# Side-chain mutations in a minibinder against a Tubulinosematidae proteasome alpha subunit

A phenylalanine on a loop near the target's N-terminus stood out at this site, surrounded in the starting model by side chains from the binder's second and fourth helices. The target was a proteasome subunit alpha type from Tubulinosematidae, possibly a single domain of it, and the binder was a helical protein of 79 residues. All structures were computed, and every binding outcome came from a prediction rather than a measurement.

Target sequence: MSYTEALNVFSPDGRLIQVEYAHHASEQGSLITANVTTGAVIICIEKKTAIKNLISKSKLLKVAENIYFSYSGLASDAQTIFTRLSLFYHNYKIETDTYPDISLLAMELGVIKFKYTIEGGKRPFGVRSILVGFDDKPRVFIIEPDGNYGEYNNATLGYKNDKVEFNKVEVQNKHVTLHKKDETISSDLTNVVYNDLFMTVKSMSDAIKIDHKRIECFIVTKENCYLVSEDTIKDIINE

Starting binder sequence: MSKEEQVEYQVRFHAKTILEAYFKDKKKAKLLLRFFIGQIKASKEFGDPEKLLEQIKEVFKAKGVDFDKFLEEVIKDAQ

This is the structural model for those sequences.
Amino acid sequence: MSYTEALNVFSPDGRLIQVEYAHHASEQGSLITANVTTGAVIICIEKKTAIKNLISKSKLLKVAENIYFSYSGLASDAQTIFTRLSLFYHNYKIETDTYPDISLLAMELGVIKFKYTIEGGKRPFGVRSILVGFDDKPRVFIIEPDGNYGEYNNATLGYKNDKVEFNKVEVQNKHVTLHKKDETISSDLTNVVYNDLFMTVKSMSDAIKIDHKRIECFIVTKENCYLVSEDTIKDIINE
Amino acid sequence: MSKEEQVEYQVRFHAKTILEAYFKDKKKAKLLLRFFIGQIKASKEFGDPEKLLEQIKEVFKAKGVDFDKFLEEVIKDAQ
């Protein structure tokens, strides 16, 4: 059999059509906006509840030093998916003594979701997932509930994602305060990175009217993940 | 490890999953194969899909299963 002729039966175009597919539960989850910038990915996540004080339940979950997972939709489904993805990552390292690239993880996450969909009565996960991180460059992937996935420079998912507009602006670059573990870092971002941070935060705040305390914003670089301070977010929202 | 070797590992991993399904629930195995072929065709990062199908065939052959015949069944169902 010629595999060339067999492969023509299976169209990748069906995946592109299904990119707009959405499960109701995943569309009711927290709004997430993300943008690829020079040397980093900027990701902002809506907090549905303004639980005061503690940074204890971030929806940005670490897969690797350079790869992070988040989601919109049912938290229990997301935890199942994250656990299975993390097991694949760990086993991959054990078996190969190397780490898989983020693009391989995005595809794997799609397979995990598809397998779950066809097991136990064929229900889609109630979760749309986002992977942010690095191969040799910053990358963002959205994985749909049915397992289809795509790569994006500008990404949204969750509640009112259809109201998000990524409007490029040039603004006066300002000092930002970032947090890493227990450290607070004052930083002068490049103009490009600051403009993209501004756009990513503003795109969320313009789409939904929420207090700056209800936005988690992260800058993910090749080696680090920084939390943007609430004061920096407040300053951006107020101009 | 090269990018090609990483892809081959992942393809063989999924080939084993599909083969396990083949022995338990052939309908599930067909759905998995169809989905997986679509995934590797959609991404240029996985290289030549024909070479990847040969990897799947090798995994099936190791357990005495004729992959080409199974693939023909999947193609027939897709038409």

Binder helix 1 lay against target residues including F88, Y92 and E108, while helix 2 ran from I118 and F114 toward Y149. Helices 3 and 4 met the target's N-terminal segment, which included that phenylalanine, F10. Each step introduced a mutation into the parent sequence, meaning the best design up to that point.

## Step 1: I37->K

Computationally, the binder carrying I37->K bound unfavorably compared with the parent sequence. I37, in helix 2, had packed against target F10, and the lysine variant could not be placed reliably. A charged side chain was probably a poor substitute for a hydrocarbon beside this aromatic ring. Isoleucine was retained.

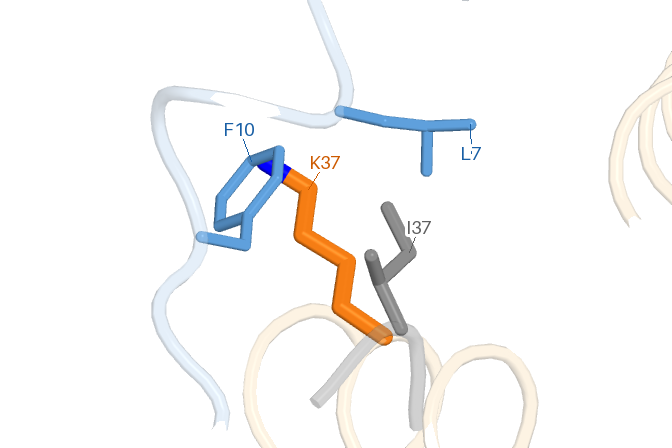
I37->K, overlaid on the parent's pose near target L7 and F10, with the old side chain gray, the new one orange and target residues blue. Dashes in these pictures mark polar contacts in a single prediction; the discussion ignores those that don't recur across predictions.

## Step 2: T17->V

For the T17->V variant, the modelled interface bound worse, and the mutation was dropped. T17, in helix 1, had rested against target K115. Valine has nearly the same shape but lacks the hydroxyl, which may have suited this polar neighborhood. No hydrogen bond to the target had been seen from T17, however, and the variant's pose was uncertain, so the cause remained open.

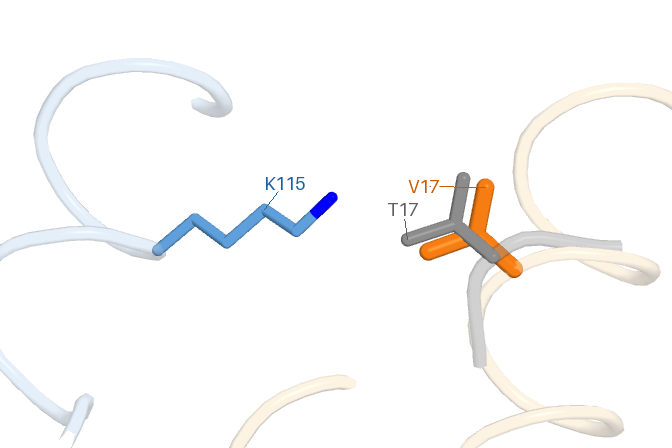
T17->V beside target K115.

## Step 3: L31->I

Against the target, the L31->I variant was predicted to perform worse than the parent sequence. L31, in helix 2, had packed on target F114 and I118, whereas the variant gave no dependable binding geometry. Isoleucine is similarly hydrophobic but branches closer to the backbone, suggesting that shape mattered on this patch. Leucine stayed.

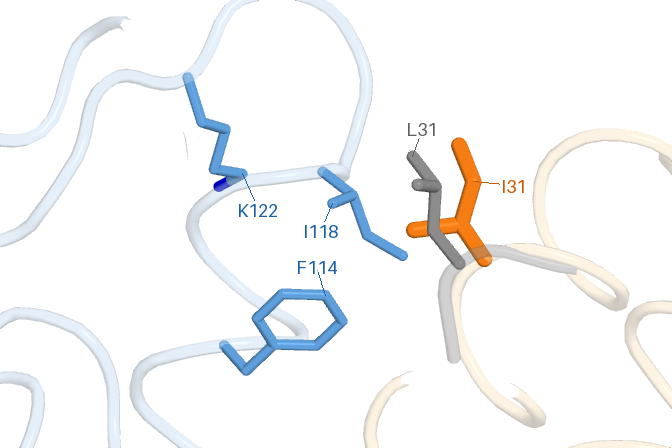
L31->I with target F114, I118 and K122.

## Step 4: I40->N

I40->N appeared to impair predicted binding and was not kept. I40, in helix 2, had only grazed target M107, so its contacts did little to explain the result. The variant's placement was unreliable; one possibility was that asparagine, being polar and poorly suited to helices, unsettled the binder itself.

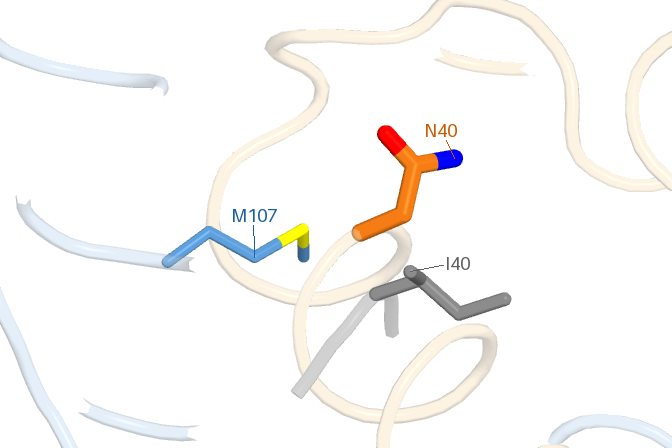
I40->N near target M107.

## Step 5: H14->N

In the calculations, the binder carrying H14->N bound favorably compared with the parent sequence. At this helix 1 position, both histidine and asparagine hydrogen-bonded to target E108 and packed on V111. Nearby, binder F13 gained packing on E108, while binder Q10 lost its hydrogen bond to it. The smaller amide may have let the helix settle differently, although its own contacts showed no clear advantage. N14 entered the parent sequence.

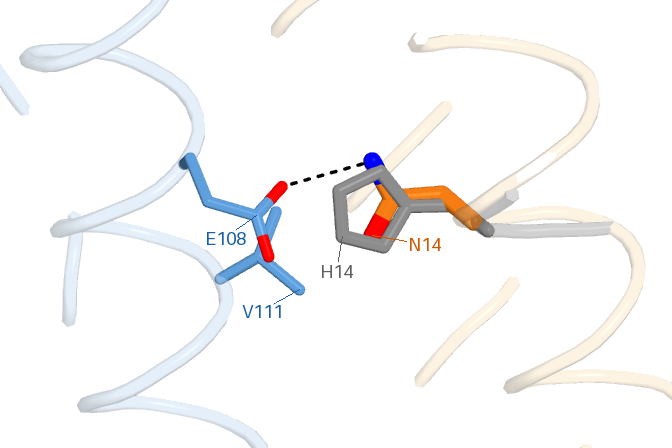
H14->N with target E108 and V111.

## Step 6: L32->V

With L32->V, the interface was predicted to bind worse. Valine at this helix 2 position touched the same target residues as leucine: F114, K115 and I118. Binder F13 lost its packing on E108, and binder Q10 regained its hydrogen bond there. The shorter, beta-branched residue possibly filled the space less well or weakened the helix, but the contacts did not establish either. L32 was retained.

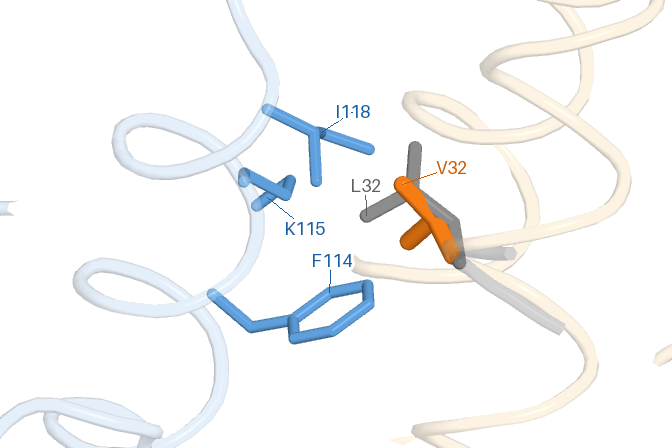
L32->V against target F114, K115 and I118.

## Step 7: F35->H

The F35->H variant performed worse than the parent sequence in the prediction. F35 projected from helix 2 onto a largely nonpolar surface formed by target L16, G110, V111, F114 and G147. Histidine kept V111, F114 and G147 but no longer reached L16 or G110. Glycines leave room for a large ring, and the smaller, more polar imidazole probably filled that room poorly. Phenylalanine remained.

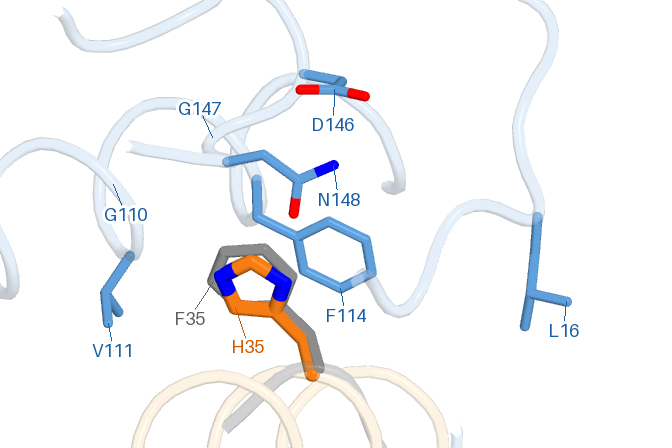
F35->H among target L16, G110, V111, F114, D146, G147 and N148.

## Step 8: E45->R

E45->R appeared to impair modelled binding severely and was discarded. From the loop after helix 2, E45 had formed a salt bridge with target R139 and a hydrogen bond with S103, while lying close to the like-charged E151. The arginine variant had no trustworthy pose. Reversing the charge presumably turned attraction to R139 into repulsion, which any benefit from E151 did not offset.

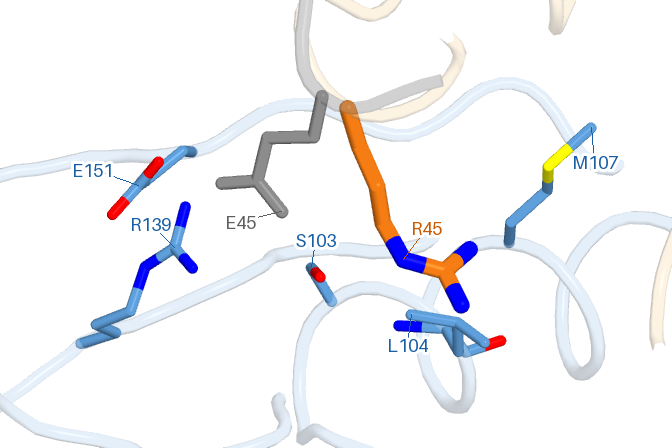
E45->R, superimposed on the parent's pose, with target S103, L104, M107, R139 and E151.

## Step 9: A42->N

Computationally, the binder carrying A42->N bound far more favorably than the parent sequence. A42, in helix 2, had packed on target P12. Asparagine instead packed on target Y149 and hydrogen-bonded to its backbone, and binder Q6 gained a backbone hydrogen bond with target Y92. An amide can pair with the exposed backbone of a strand, as a methyl group cannot, which plausibly contributed to the gain. N42 was carried forward alongside N14.

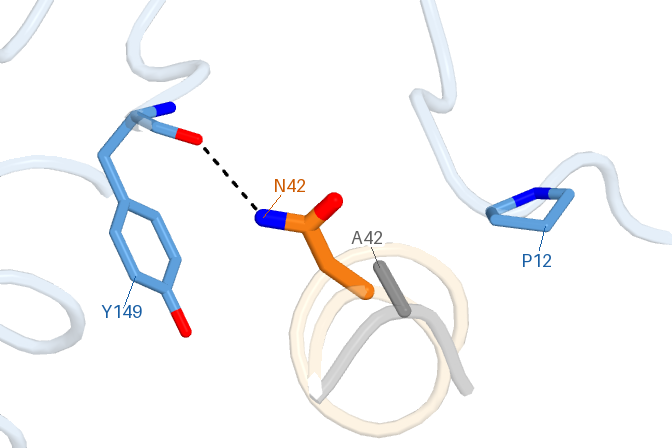
A42->N with target P12 and Y149.

## Step 10: D68->Y

For the D68->Y variant, the computed interface bound far worse. D68, in helix 4, had hydrogen-bonded to target Y3 and packed on target M1 and Y3. Tyrosine kept only the packing on Y3. Binder E54 also lost contact with Y3, and binder R34 with target L16. The bulky ring likely removed a useful hydrogen bond and disturbed the fit around the target's N-terminus. Aspartate was kept.

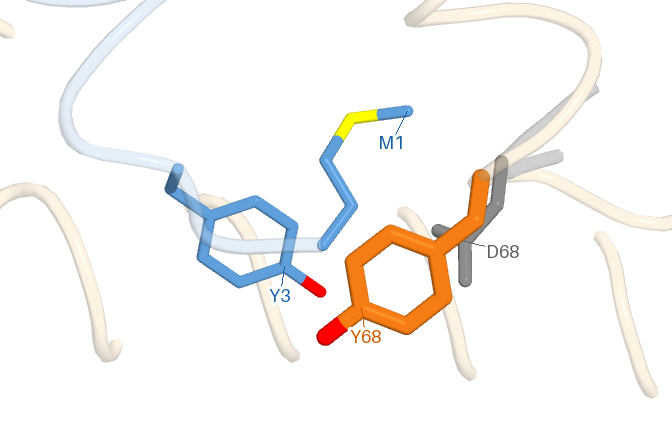
D68->Y beside target M1 and Y3.

## Step 11: Q10->Y

Against the target, the Q10->Y variant was predicted to perform better than the parent sequence. Binder Q10, in helix 1, had packed on target F88, L104 and M107 and hydrogen-bonded to the L104 backbone. Tyrosine kept that packing, extended it to E108, and exchanged the L104 bond for hydrogen bonds to the side chain and backbone of E108. A ring with a polar tip seemed well matched to a hydrophobic patch bordered by an acid.

The gain came despite several apparent costs. Binder N14 lost its hydrogen bond to target E108, binder Q6 its backbone bond with Y92, and binder T17 its packing on K115, while binder E45 moved near the like-charged target D101. Y10 joined N14 and N42 in the parent sequence.

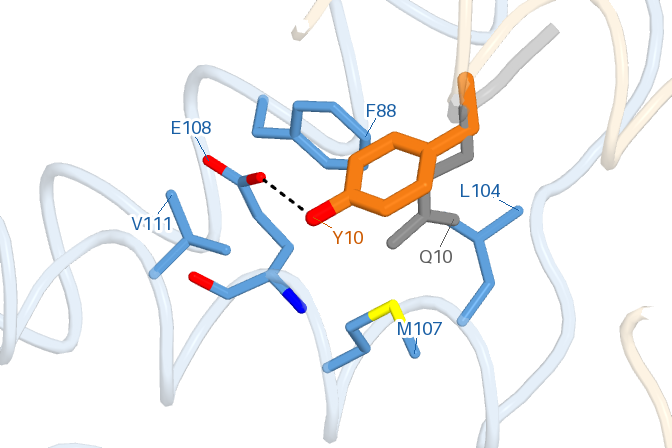
Q10->Y with target F88, L104, M107, E108 and V111.

## Step 12: Y10->F

Y10->F appeared to weaken predicted binding. Phenylalanine still packed on target L104, M107 and E108, but lost the hydrogen bonds to E108 and the contact with F88. Smaller rearrangements included a new hydrogen bond from binder Q6 to target D101 and the loss of binder Q39 packing on M107. Because the mutation removed only the hydroxyl, that group probably accounted for part of tyrosine's advantage. Y10 was retained.

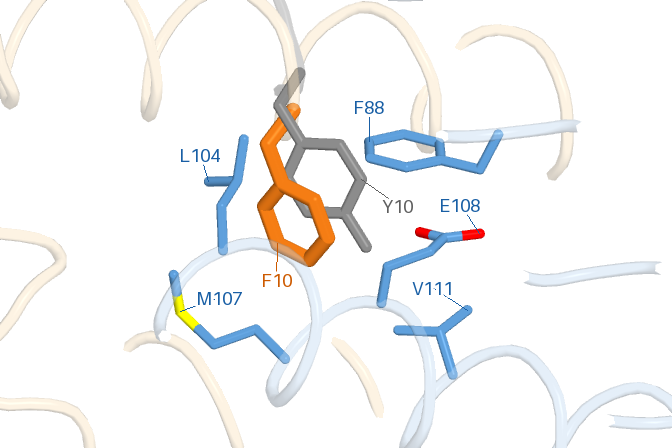
Binder Y10->F with target F88, L104, M107, E108 and V111.

## Step 13: E72->R

In the model, the binder carrying E72->R bound comparably to the parent sequence, which was left unchanged. Both residues at this helix 4 position only brushed target M1. Contacts shifted elsewhere: around target F10, binder A78 gained packing, L71 lost it, and K41 lost a backbone hydrogen bond. The charge reversal was probably tolerated because the position was peripheral.

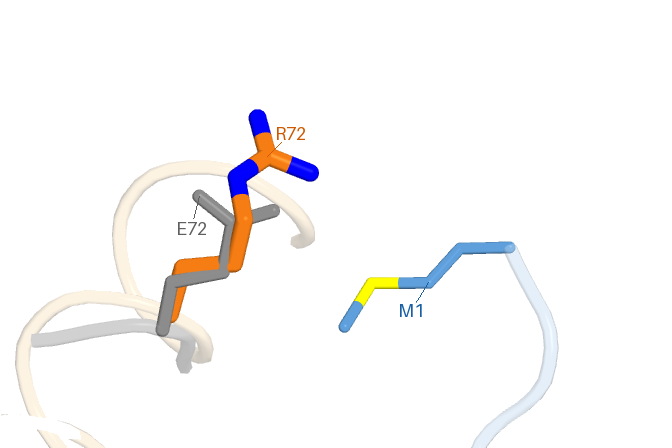
E72->R near target M1.

## Step 14: L71->W

For the L71->W variant, the interface was predicted to bind no differently. L71, in helix 4, had packed on target Y3, A6 and F10, and tryptophan added L7. Binder K41 meanwhile lost its packing on L7 and binder D68 its packing on Y3, while binder L32 gained target K115. The larger ring may have redistributed contact more than it added any. It was not adopted.

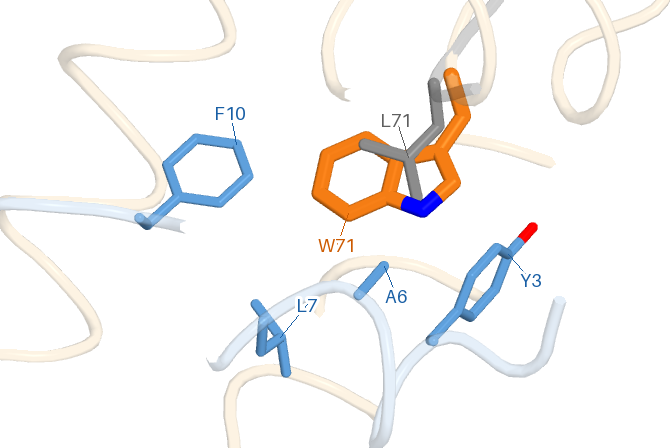
L71->W with target Y3, A6, L7 and F10.

## Step 15: L71->M

The L71->M variant performed on par with the parent sequence in the calculations, so leucine again stayed. Methionine packed on target A6 and F10 but not Y3, while binder A78 picked up target F10 and binder L32 picked up K115. Together with the tryptophan result, this suggested that the position accepted hydrophobic side chains of varied size and shape.

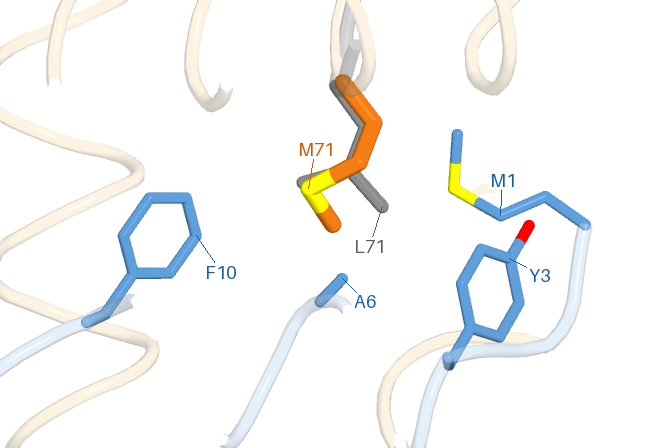
L71->M with target M1, Y3, A6 and F10.

## Step 16: E50->K

E50->K appeared to have no real effect on predicted binding and was not carried forward. E50, in helix 3, had packed on target Y3 and T4 and hydrogen-bonded to T4. Lysine preserved both interactions with T4, although it and binder D68 lost packing on Y3. Threonine can donate or accept a hydrogen bond, which may explain why either charge served.

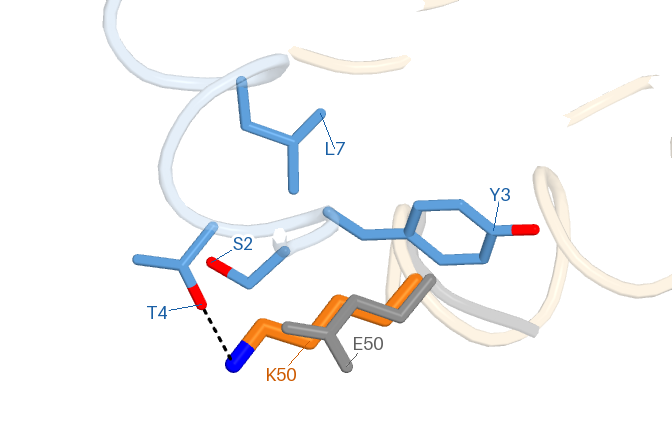
E50->K with target S2, Y3, T4 and L7.

## Step 17: K57->R

Computationally, the binder carrying K57->R bound much like the parent sequence. Lysine and arginine at this helix 3 position each made only marginal contact with target Y3. Binder E54 and D68 lost packing on Y3, and binder A78 gained contact with target F10 as L71 lost it. A conservative mutation at the rim evidently mattered little, and K57 was kept.

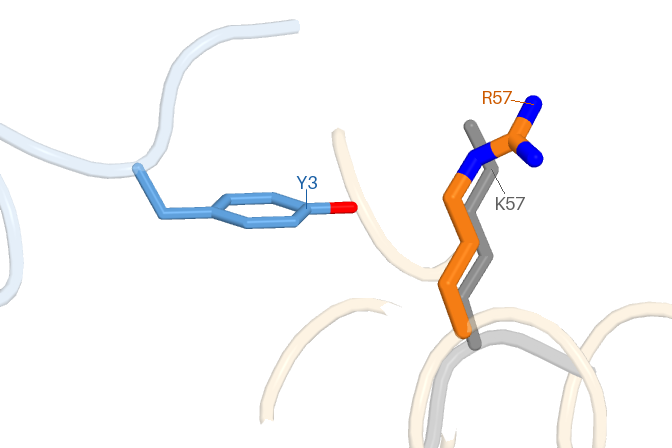
K57->R near target Y3.

## Final design

The best design overall carried Q10->Y + H14->N + A42->N. It was predicted to bind far better than the starting binder, with a confidently modelled interface. Neither N14 nor N42 showed clear target contacts in that final model, so the hydrogen bonds seen at their introduction were only tentative explanations of their benefit.

Final binder sequence: MSKEEQVEYYVRFNAKTILEAYFKDKKKAKLLLRFFIGQIKNSKEFGDPEKLLEQIKEVFKAKGVDFDKFLEEVIKDAQ

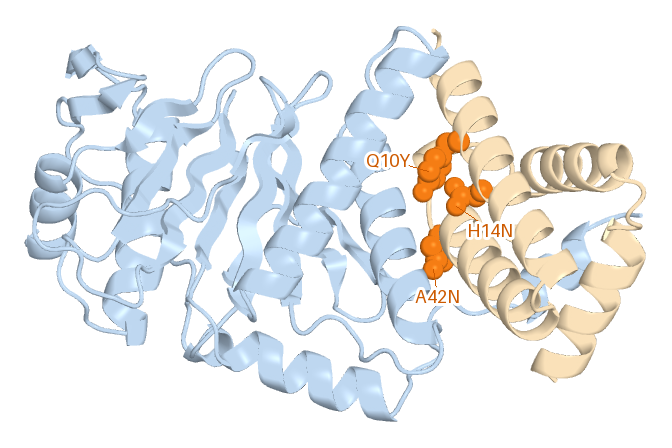
The final complex, with the target pale blue, the binder pale orange and the side chains that differ from the start shown as orange spheres.

## What the predictions favored at this site

The predictions favored a hydrophobic face on binder helix 2: leucines at 31 and 32 against target F114 and I118, phenylalanine at 35 over target G110, V111 and G147, and isoleucine at 37 against target F10. Beta-branched replacements for the leucines, histidine at 35 and lysine at 37 were all disfavored. Binder I40 and T17 were also best left alone, for less clear reasons.

Among polar interactions, the models preferred tyrosine at binder position 10, with its ring on target F88, L104 and M107 and its hydroxyl available to E108. They also preferred an acid at 45 facing target R139, aspartate at 68 bonded to target Y3, and asparagines at 14 and 42. Arginine at 45 and tyrosine at 68 carried the largest predicted penalties. Binder positions 50, 57 and 72 tolerated the alternative charged residues tried, and position 71 tolerated other hydrophobic ones, but none of these improved predicted binding.